Client: What chemical problem does this site pose? The target is the HD subdomain of a metal-dependent phosphohydrolase from Cellulosilyticum.

Target sequence: MVYRIKQFVWAMVAKMSIEEKEFVNHYLSEKEKELFYKLRVYEQKHSLRVANALKKRAGKDQQVEYIRLGLLHDIGKSEYPLNPIEKSIIVVLDHLTKGKIQKMSHLKMVKCYYYHGNISYNLLSEAGDYNLLFLEAIKDHHSAKETSNSLLKALKECDDLS

Starting minibinder: SPEREAAKAKIRRLFREVMRRTAEARRLILDYLDGDPGVTEADVLRSLRLLKAALSEWVAEVVRFMNQ

The two are predicted to dock like this:
């Protein structure tokens, strides 16, 4: 209880350090940085945690791709940003309605929670040229479907743990 | 101290309100999706706004208590 409350409060007051910004700026293009920094700071911090988790799983030659996957996977949330309170409400109501709240996806808060992967896919497709498995991983990272895409498997696992 | 005990009591009261508002939002969402003519989309949106306000107030009180 107290630990989870402290985690929630820290998300609401989160800041990006100079070192964290330098890390992000190192791995992202100018256009990608524009998208990333439109996220709320707590979502920036979340994406950084996922990127670091993916980095640890990556082979030597995969680290850049895995880091970029973590940093970019949630940029669709910039279209419909949720604060931690709003996210918590949707998470709890998703559980308590057994997912039926998704049927109200015309509501901004619901749309962001369920469809930010599709929005991320569209934003990146417009911003540049990406590997199709990379884009698939970002689009589908909340899907329950099984996959042979290793980027998607790794992203799902690291995103769930963050 | 009496001030500290009053703050704890307020936090407990606010959490009970959060629980009540969560249950109400769940009920309205399910009833709306089931086609209950007595429940509108506006009712659901209002319940979500009230839940957001209740949770925000509870968080604010918890933050104040933790910073003392």
């Amino acid at each position: 209880m107290v630990y989870r409350i402290k985690q929630f409060v820290w998300a609401m007051v989160a800041k990006m350090s100079i070192e964290e910004k330098e890390f992000v700026n190192h791995y992202l293009s100018e256009k990608e940085k524009e998208l990333f920094y439109k996220l709320r700071v707590y979502e920036q911090k979340h994406s950084l945690r996922v990127a670091n988790a993916l980095k640890k799983r990556a082979g030597k030659d995969q680290q850049v791709e895995y880091i970029r996957l973590g940093l970019l996977h949630d940029i669709g949330k910039s279209e419909y940003p949720l604060n931690p309170i709003e996210k918590s409400i949707i998470v709890v109501l998703d559980h308590l309605t057994k997912g039926k709240i998704q049927k109200m996806s015309h509501l901004k808060m619901v749309k962001c929670y369920y469809y930010h992967g599709n929005i991320s896919y569209n934003l990146l497709s417009e911003a540049g040229d990406y590997n199709l498995l990379f884009l698939e991983a970002i689009k589908d990272h909340h899907s329950a479907k099984e996959t042979s895409n290793s980027l998607l498997k790794a992203l799902k696992e690291c995103d769930d743990l963050s | 101290s009496p001030e500290r005990e009053a703050a704890k009591a307020k936090i407990r009261r606010l959490f009970r309100e959060v629980m009540r508002r969560t249950a109400e939002a769940r009920r309205l969402i399910l009833d709306y999706l089931d086609g209950d003519p007595g429940v509108t989309e506006a009712d659901v949106l209002r319940s979500l706004r009230l839940l957001k306000a209740a949770l925000s107030e509870w968080v604010a009180e918890v933050v104040r208590f933790m910073n003392q």

Consultant: The binder's two helices must cover a largely greasy surface, including the target's Phe8, Ile89, Leu93 and Met104, while accommodating charged neighbours such as Glu86, Lys100 and Lys103. All the structures, and every verdict on binding, come from computation rather than measurement.

Client: With the starting design as the baseline, what about isoleucine 29 to leucine? In the binder's first helix, Ile29 rests against the target's Ile101 and Met104.

Consultant: Predicted binding is about the same, so the baseline stands. Leucine keeps both partners and adds Thr97, but contacts with the target's Leu93, Met104 and Met12 lapse elsewhere. The gains and losses may cancel.

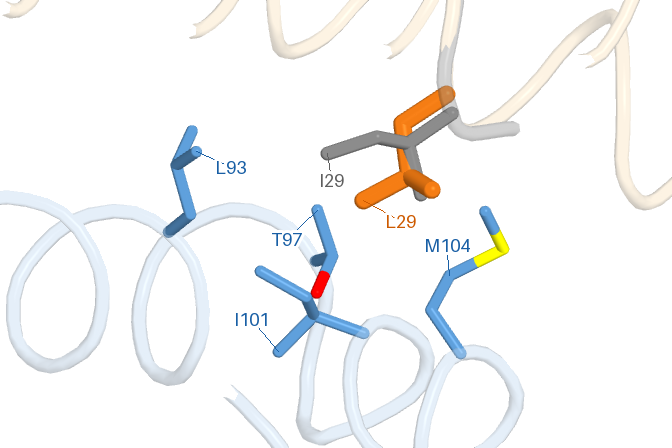
Isoleucine 29 to leucine near Thr97, Ile101 and Met104, with the old side chain gray, the new one orange and target residues blue. Each close-up shows one of several predicted models, with close polar atoms joined by dashes; the text goes by what most predictions agree on, which may be fewer bonds.

Client: And leucine 45 to phenylalanine, where the second helix meets the target's Leu107?

Consultant: Predicted binding is far weaker, and the edit is dropped. No reliable complex emerges, so I can only infer that a rigid ring fits poorly where leucine sits.

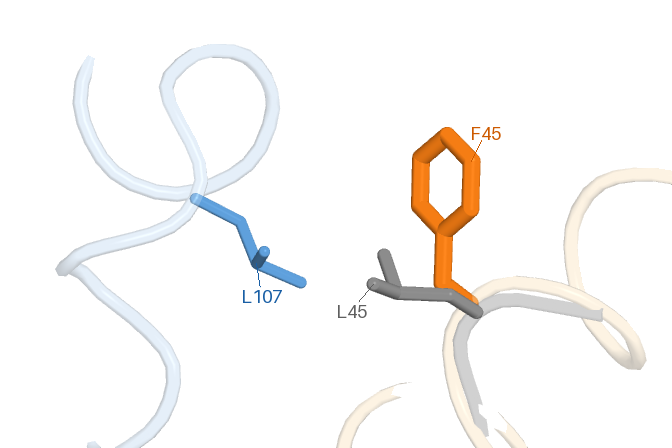
Leucine 45 to phenylalanine beside the target's Leu107.

Client: Further along that helix, Val63 touches the target's Val9. What does valine 63 to alanine do?

Consultant: Computed binding goes up, making this mutant the baseline. Alanine only grazes Val9, so the contacts don't explain the gain. Its greater preference for helices may contribute.

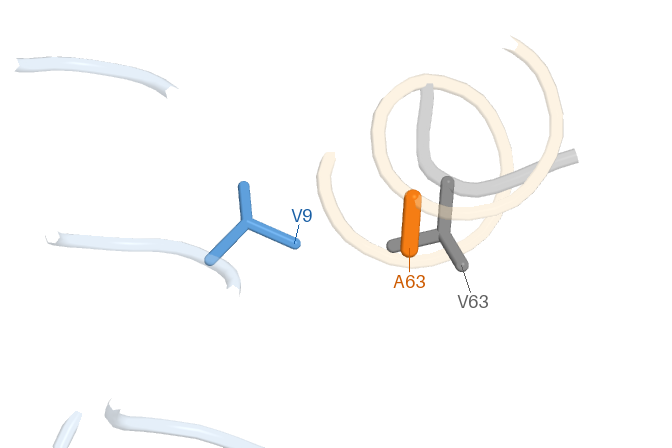
Valine 63 to alanine beside the target's Val9.

Client: How about lysine 52 to arginine? Lys52 lies against the target's Glu86 and Ile89, forming a salt bridge with the glutamate.

Consultant: Computed binding holds steady, and lysine stays. Arginine reproduces the packing and the salt bridge, so either long, positive side chain seems to serve.

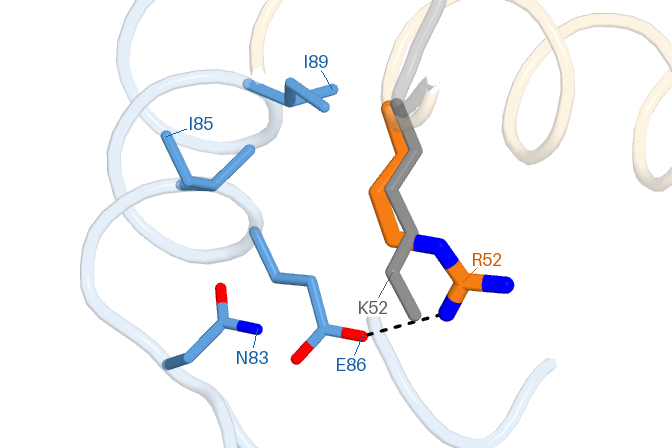
Lysine 52 to arginine near the target's Glu86 and Ile89.

Client: Leu33, in the first helix, leans on the target's Lys100 and Lys103. What happens with leucine 33 to serine?

Consultant: This mutant is predicted to bind far more weakly, with no dependable pose, and is set aside. Lysines have greasy stems beneath their charged tips, and serine is probably too short and polar to cover them.

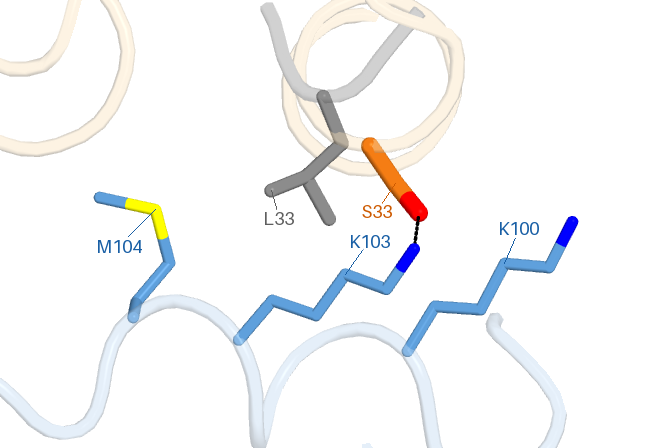
Leucine 33 to serine near the target's Lys100, Lys103 and Met104.

Client: Suppose we combine glutamate 41 to tryptophan, leucine 45 to serine, serine 56 to asparagine and alanine 63 to glycine. Glu41 hydrogen-bonds to the target's His106 and Leu45 meets Leu107, while Ser56 and Ala63 skim Ile85 and Val9, respectively.

Consultant: Computed binding goes down sharply, so none is kept. The model cannot place this mutant confidently. Losing the hydrogen bond and the leucine's packing could both matter, but the edits cannot be separated.

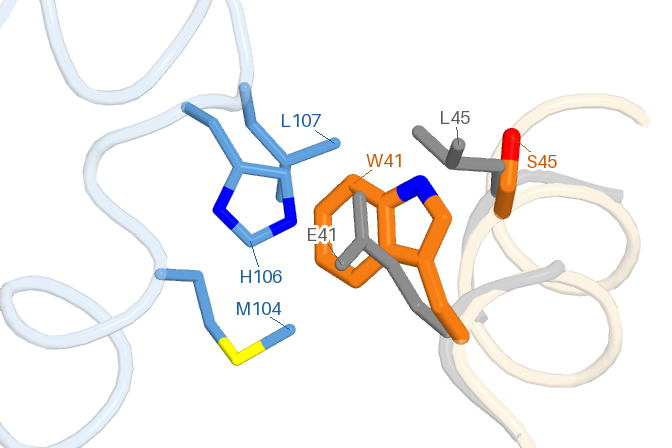
Glutamate 41 to tryptophan and leucine 45 to serine near the target's His106 and Leu107.

Client: Take leucine 33 to tyrosine, glutamate 41 to tyrosine, valine 44 to alanine and leucine 48 to methionine. On the target, Leu33 covers the lysines, Glu41 binds His106, Val44 touches Met104, and Leu48 brushes Ile89, Leu93, Leu107 and Met109.

Consultant: The set is predicted to impair binding severely, and the baseline stays. There is no trustworthy pose, though adding rings while shrinking Val44 might spoil the fit around the target's Met104 loop.

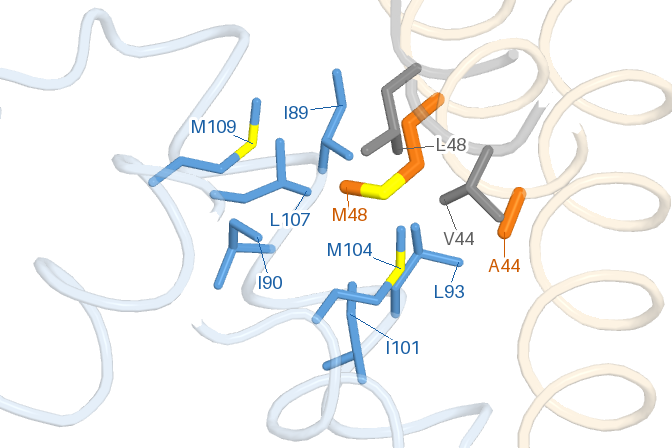
Leucine 48 to methionine and valine 44 to alanine near the target's Leu93, Met104, Leu107 and Met109.

Client: What about tyrosine 32 to phenylalanine, leucine 33 to lysine, leucine 45 to phenylalanine and valine 62 to phenylalanine? Tyr32 sits on the target's Met104, the leucines meet the lysines and Leu107, and Val62 just reaches Ile5 and Val9.

Consultant: Predicted binding is much weaker, with no convincing complex, so these are discarded. Phe45 alone already has that effect and may suffice here. Lys33 would also bring positive charge up to the target's lysines.

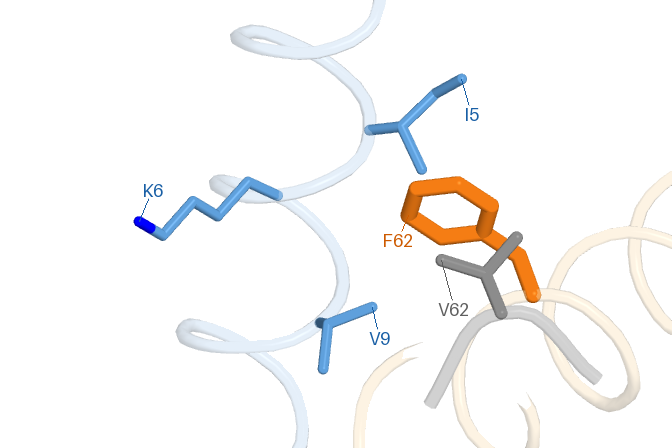
Valine 62 to phenylalanine near the target's Ile5, Lys6 and Val9.

Client: Consider tyrosine 32 to methionine, lysine 52 to proline, leucine 55 to alanine and asparagine 67 to aspartate. Tyr32 meets the target's Met104, Lys52 pairs with Glu86, Leu55 covers Ile85 and Ile89, and Asn67 has no lasting partner.

Consultant: Computed binding goes down, and the baseline is retained. Met32 still meets Met104, and Asp67 stays free. Pro52 keeps the packing without the salt bridge, while Ala55 scarcely reaches the isoleucines. Those losses, plus proline's strain on a helix, probably outweigh new contacts elsewhere with the target's Leu107 and Val2.

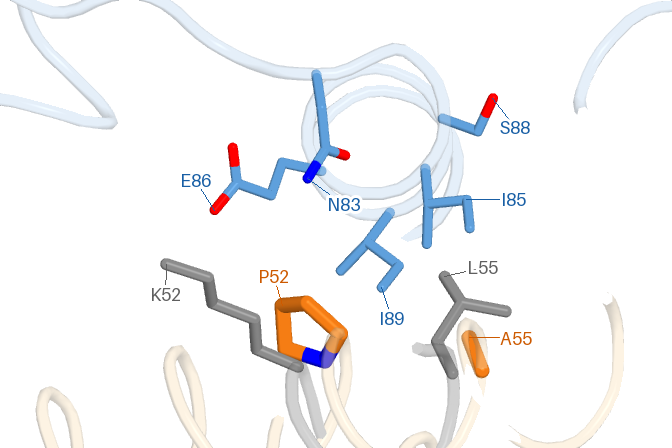
Lysine 52 to proline and leucine 55 to alanine near the target's Ile85, Glu86 and Ile89.

Client: And leucine 30 to phenylalanine, valine 44 to alanine, leucine 51 to alanine and leucine 55 to lysine? Leu30 contacts the target's Thr97 and Lys100, Val44 contacts Met104, Leu51 and Leu55 share Ile89, and Leu55 also reaches Ile85.

Consultant: This mutant is predicted to bind much more weakly and goes no further. Its placement is uncertain, but trimming greasy side chains and putting a charge beside the isoleucines plausibly undermines the hydrophobic core of the interface.

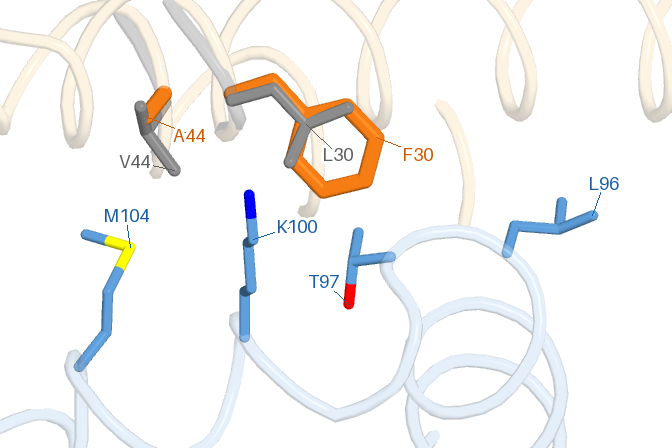
Leucine 30 to phenylalanine and valine 44 to alanine, laid onto the earlier design's pose, near the target's Thr97, Lys100 and Met104.

Client: Near the binder's C-terminus, Met66 lies against the target's Lys6. What of methionine 66 to glutamate?

Consultant: The edit is predicted to improve binding and joins the baseline. Glutamate keeps the packing and adds a salt bridge to Lys6, so complementary charge is a plausible reason.

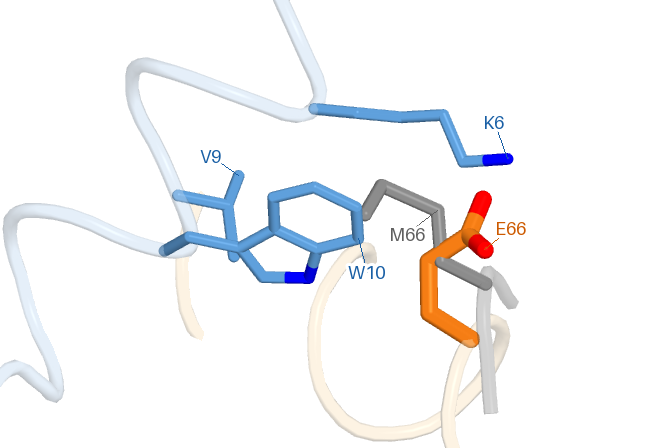
Methionine 66 to glutamate near the target's Lys6, Val9 and Trp10.

Client: Arg26, in the first helix, rests on the target's Leu96 and hydrogen-bonds to its backbone. How does arginine 26 to tyrosine fare?

Consultant: Predicted binding is weaker, so arginine remains. Tyrosine touches Leu96 and Thr97 but lacks the hydrogen bond. The binder's Ile29 gains Leu93, while its Leu30 loses Lys100. The new packing apparently cannot replace that polar anchor.

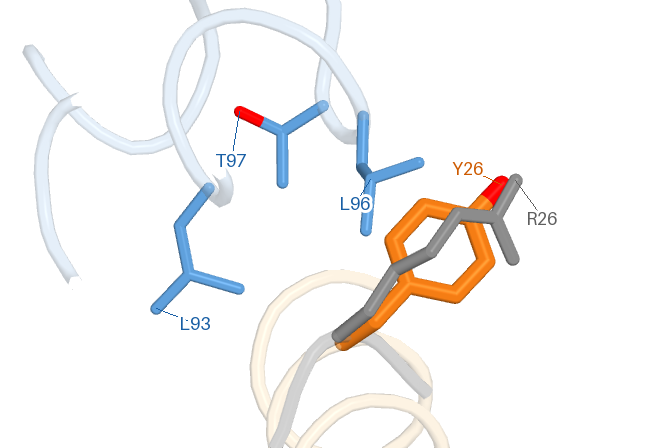
Arginine 26 to tyrosine near the target's Leu93, Leu96 and Thr97.

Client: What about serine 56 to glycine, given that Ser56 hardly touches the target's Ile85?

Consultant: Computed binding is essentially unchanged, and serine stays. Glycine makes the same glancing contact. The binder's Glu66 loses its salt bridge to Lys6 without evident cost, which cautions against crediting that bridge too heavily.

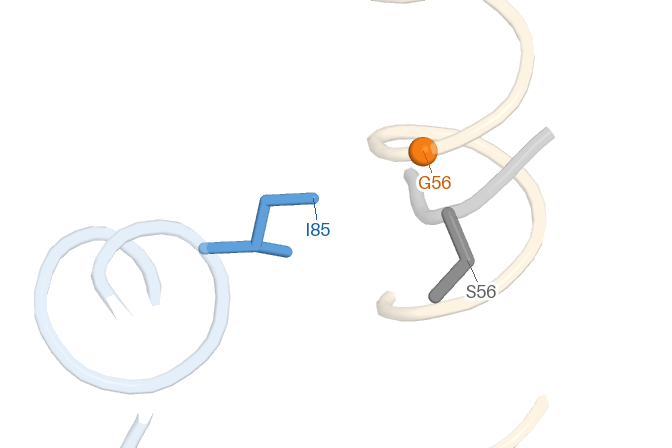
Serine 56 to glycine beside the target's Ile85.

Client: Now take leucine 33 to phenylalanine, leucine 48 to aspartate, tryptophan 58 to histidine and valine 62 to alanine. In this baseline, Leu33 meets the target's Lys100, Lys103 and Met104, Leu48 skims Ile89, Leu93 and Leu107, Trp58 covers Ile5, and Val62 has no stable contact.

Consultant: Computed binding goes down steeply, and the baseline holds. No credible pose appears. Burying aspartate among greasy residues is one suspect, and replacing Leu33 is another.

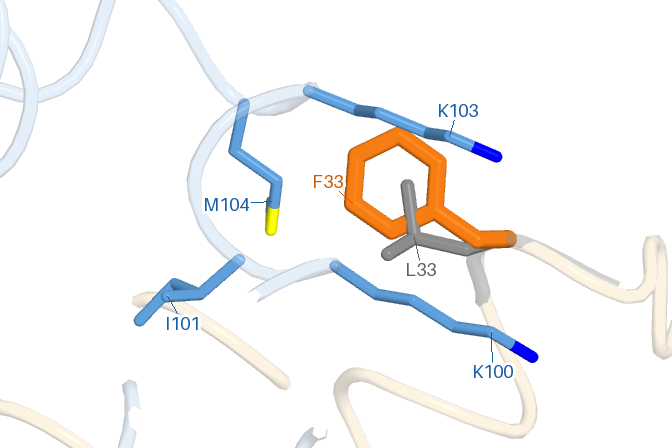
Leucine 33 to phenylalanine, laid onto the earlier design's pose, near the target's Lys100, Lys103 and Met104.

Client: And tryptophan 58 to tyrosine on its own, over the target's Ile5?

Consultant: Predicted binding barely differs, so tryptophan is kept. Tyrosine still covers Ile5, which the binder's Val59 now reaches too. The smaller aromatic side chain seems adequate.

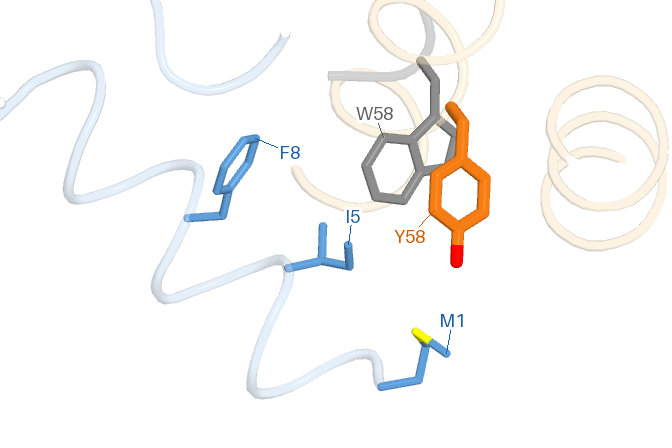
Tryptophan 58 to tyrosine near the target's Met1, Ile5 and Phe8.

Client: What about phenylalanine 15 to glycine, alanine 25 to valine, tyrosine 32 to histidine and lysine 52 to tyrosine? Phe15 has no consistent target contact, Ala25 grazes the target's Leu93, Tyr32 meets Met104, and Lys52 packs against Glu86 and Ile89 with its salt bridge.

Consultant: Predicted binding is stronger, and the whole set is carried forward. Val25 settles against Leu93. Tyr52 gives up the salt bridge but hydrogen-bonds to Asn83 and lies across Ile85, Glu86 and Ile89, while the binder's Leu48 now packs against Met109. Gly15 stays off the target, and His32 only brushes Met104. Fuller packing may explain the gain, though no single edit can be credited.

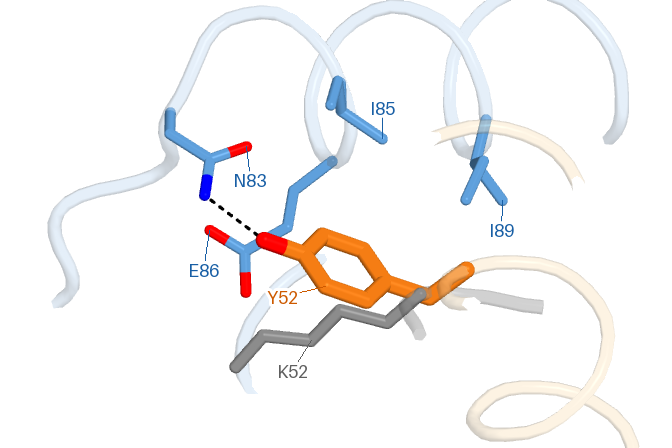
Lysine 52 to tyrosine near the target's Asn83, Ile85, Glu86 and Ile89.

Client: Which design is best overall?

Consultant: That mutant, carrying Gly15, Val25, His32, Tyr52, Ala63 and Glu66. It is predicted to bind far more tightly than the starting design, with a confidently modelled interface, although Glu66 is not among its steady contacts.

Final sequence: SPEREAAKAKIRRLGREVMRRTAEVRRLILDHLDGDPGVTEADVLRSLRLLYAALSEWVAEVARFENQ

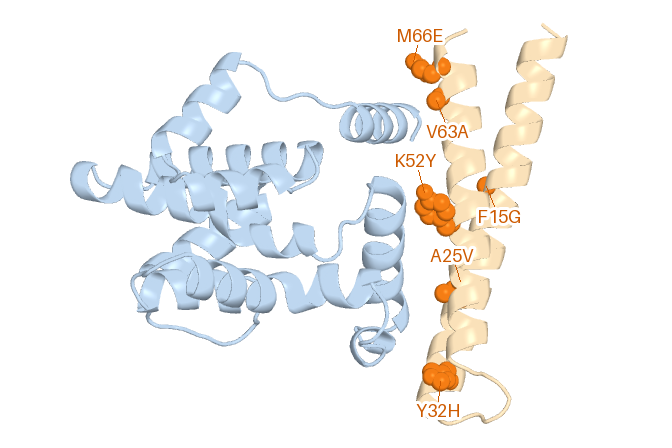
The final complex, with the target pale blue, the binder pale orange and side chains that differ from the start as orange spheres.

Client: So what does this target want from a binder?

Consultant: The predictions favor a continuous hydrophobic face with a few polar anchors. On the first helix, that means aliphatic side chains at 25, 29, 30 and 33 against the target's stretch from Leu93 to Met104, and Arg26 bonding to the Leu96 backbone. On the second, Val44, Leu45 and Leu48 cover the target's Met104, Leu107 and Met109, while Leu51 and Leu55 cover Ile89. Position 52 takes a long positive residue or, in the best combination, tyrosine. Tryptophan or tyrosine at 58 suits the target's Ile5, with Val59 and Val62 packing alongside, and alanine at 63 and glutamate at 66 are preferred.

The clearest things to avoid are serine at 33, phenylalanine at 45 and tyrosine at 26. Less certainly, since they appear only in combinations, the predictions also disfavor proline within the helix, charges in the greasy centre and shrinking the central leucines.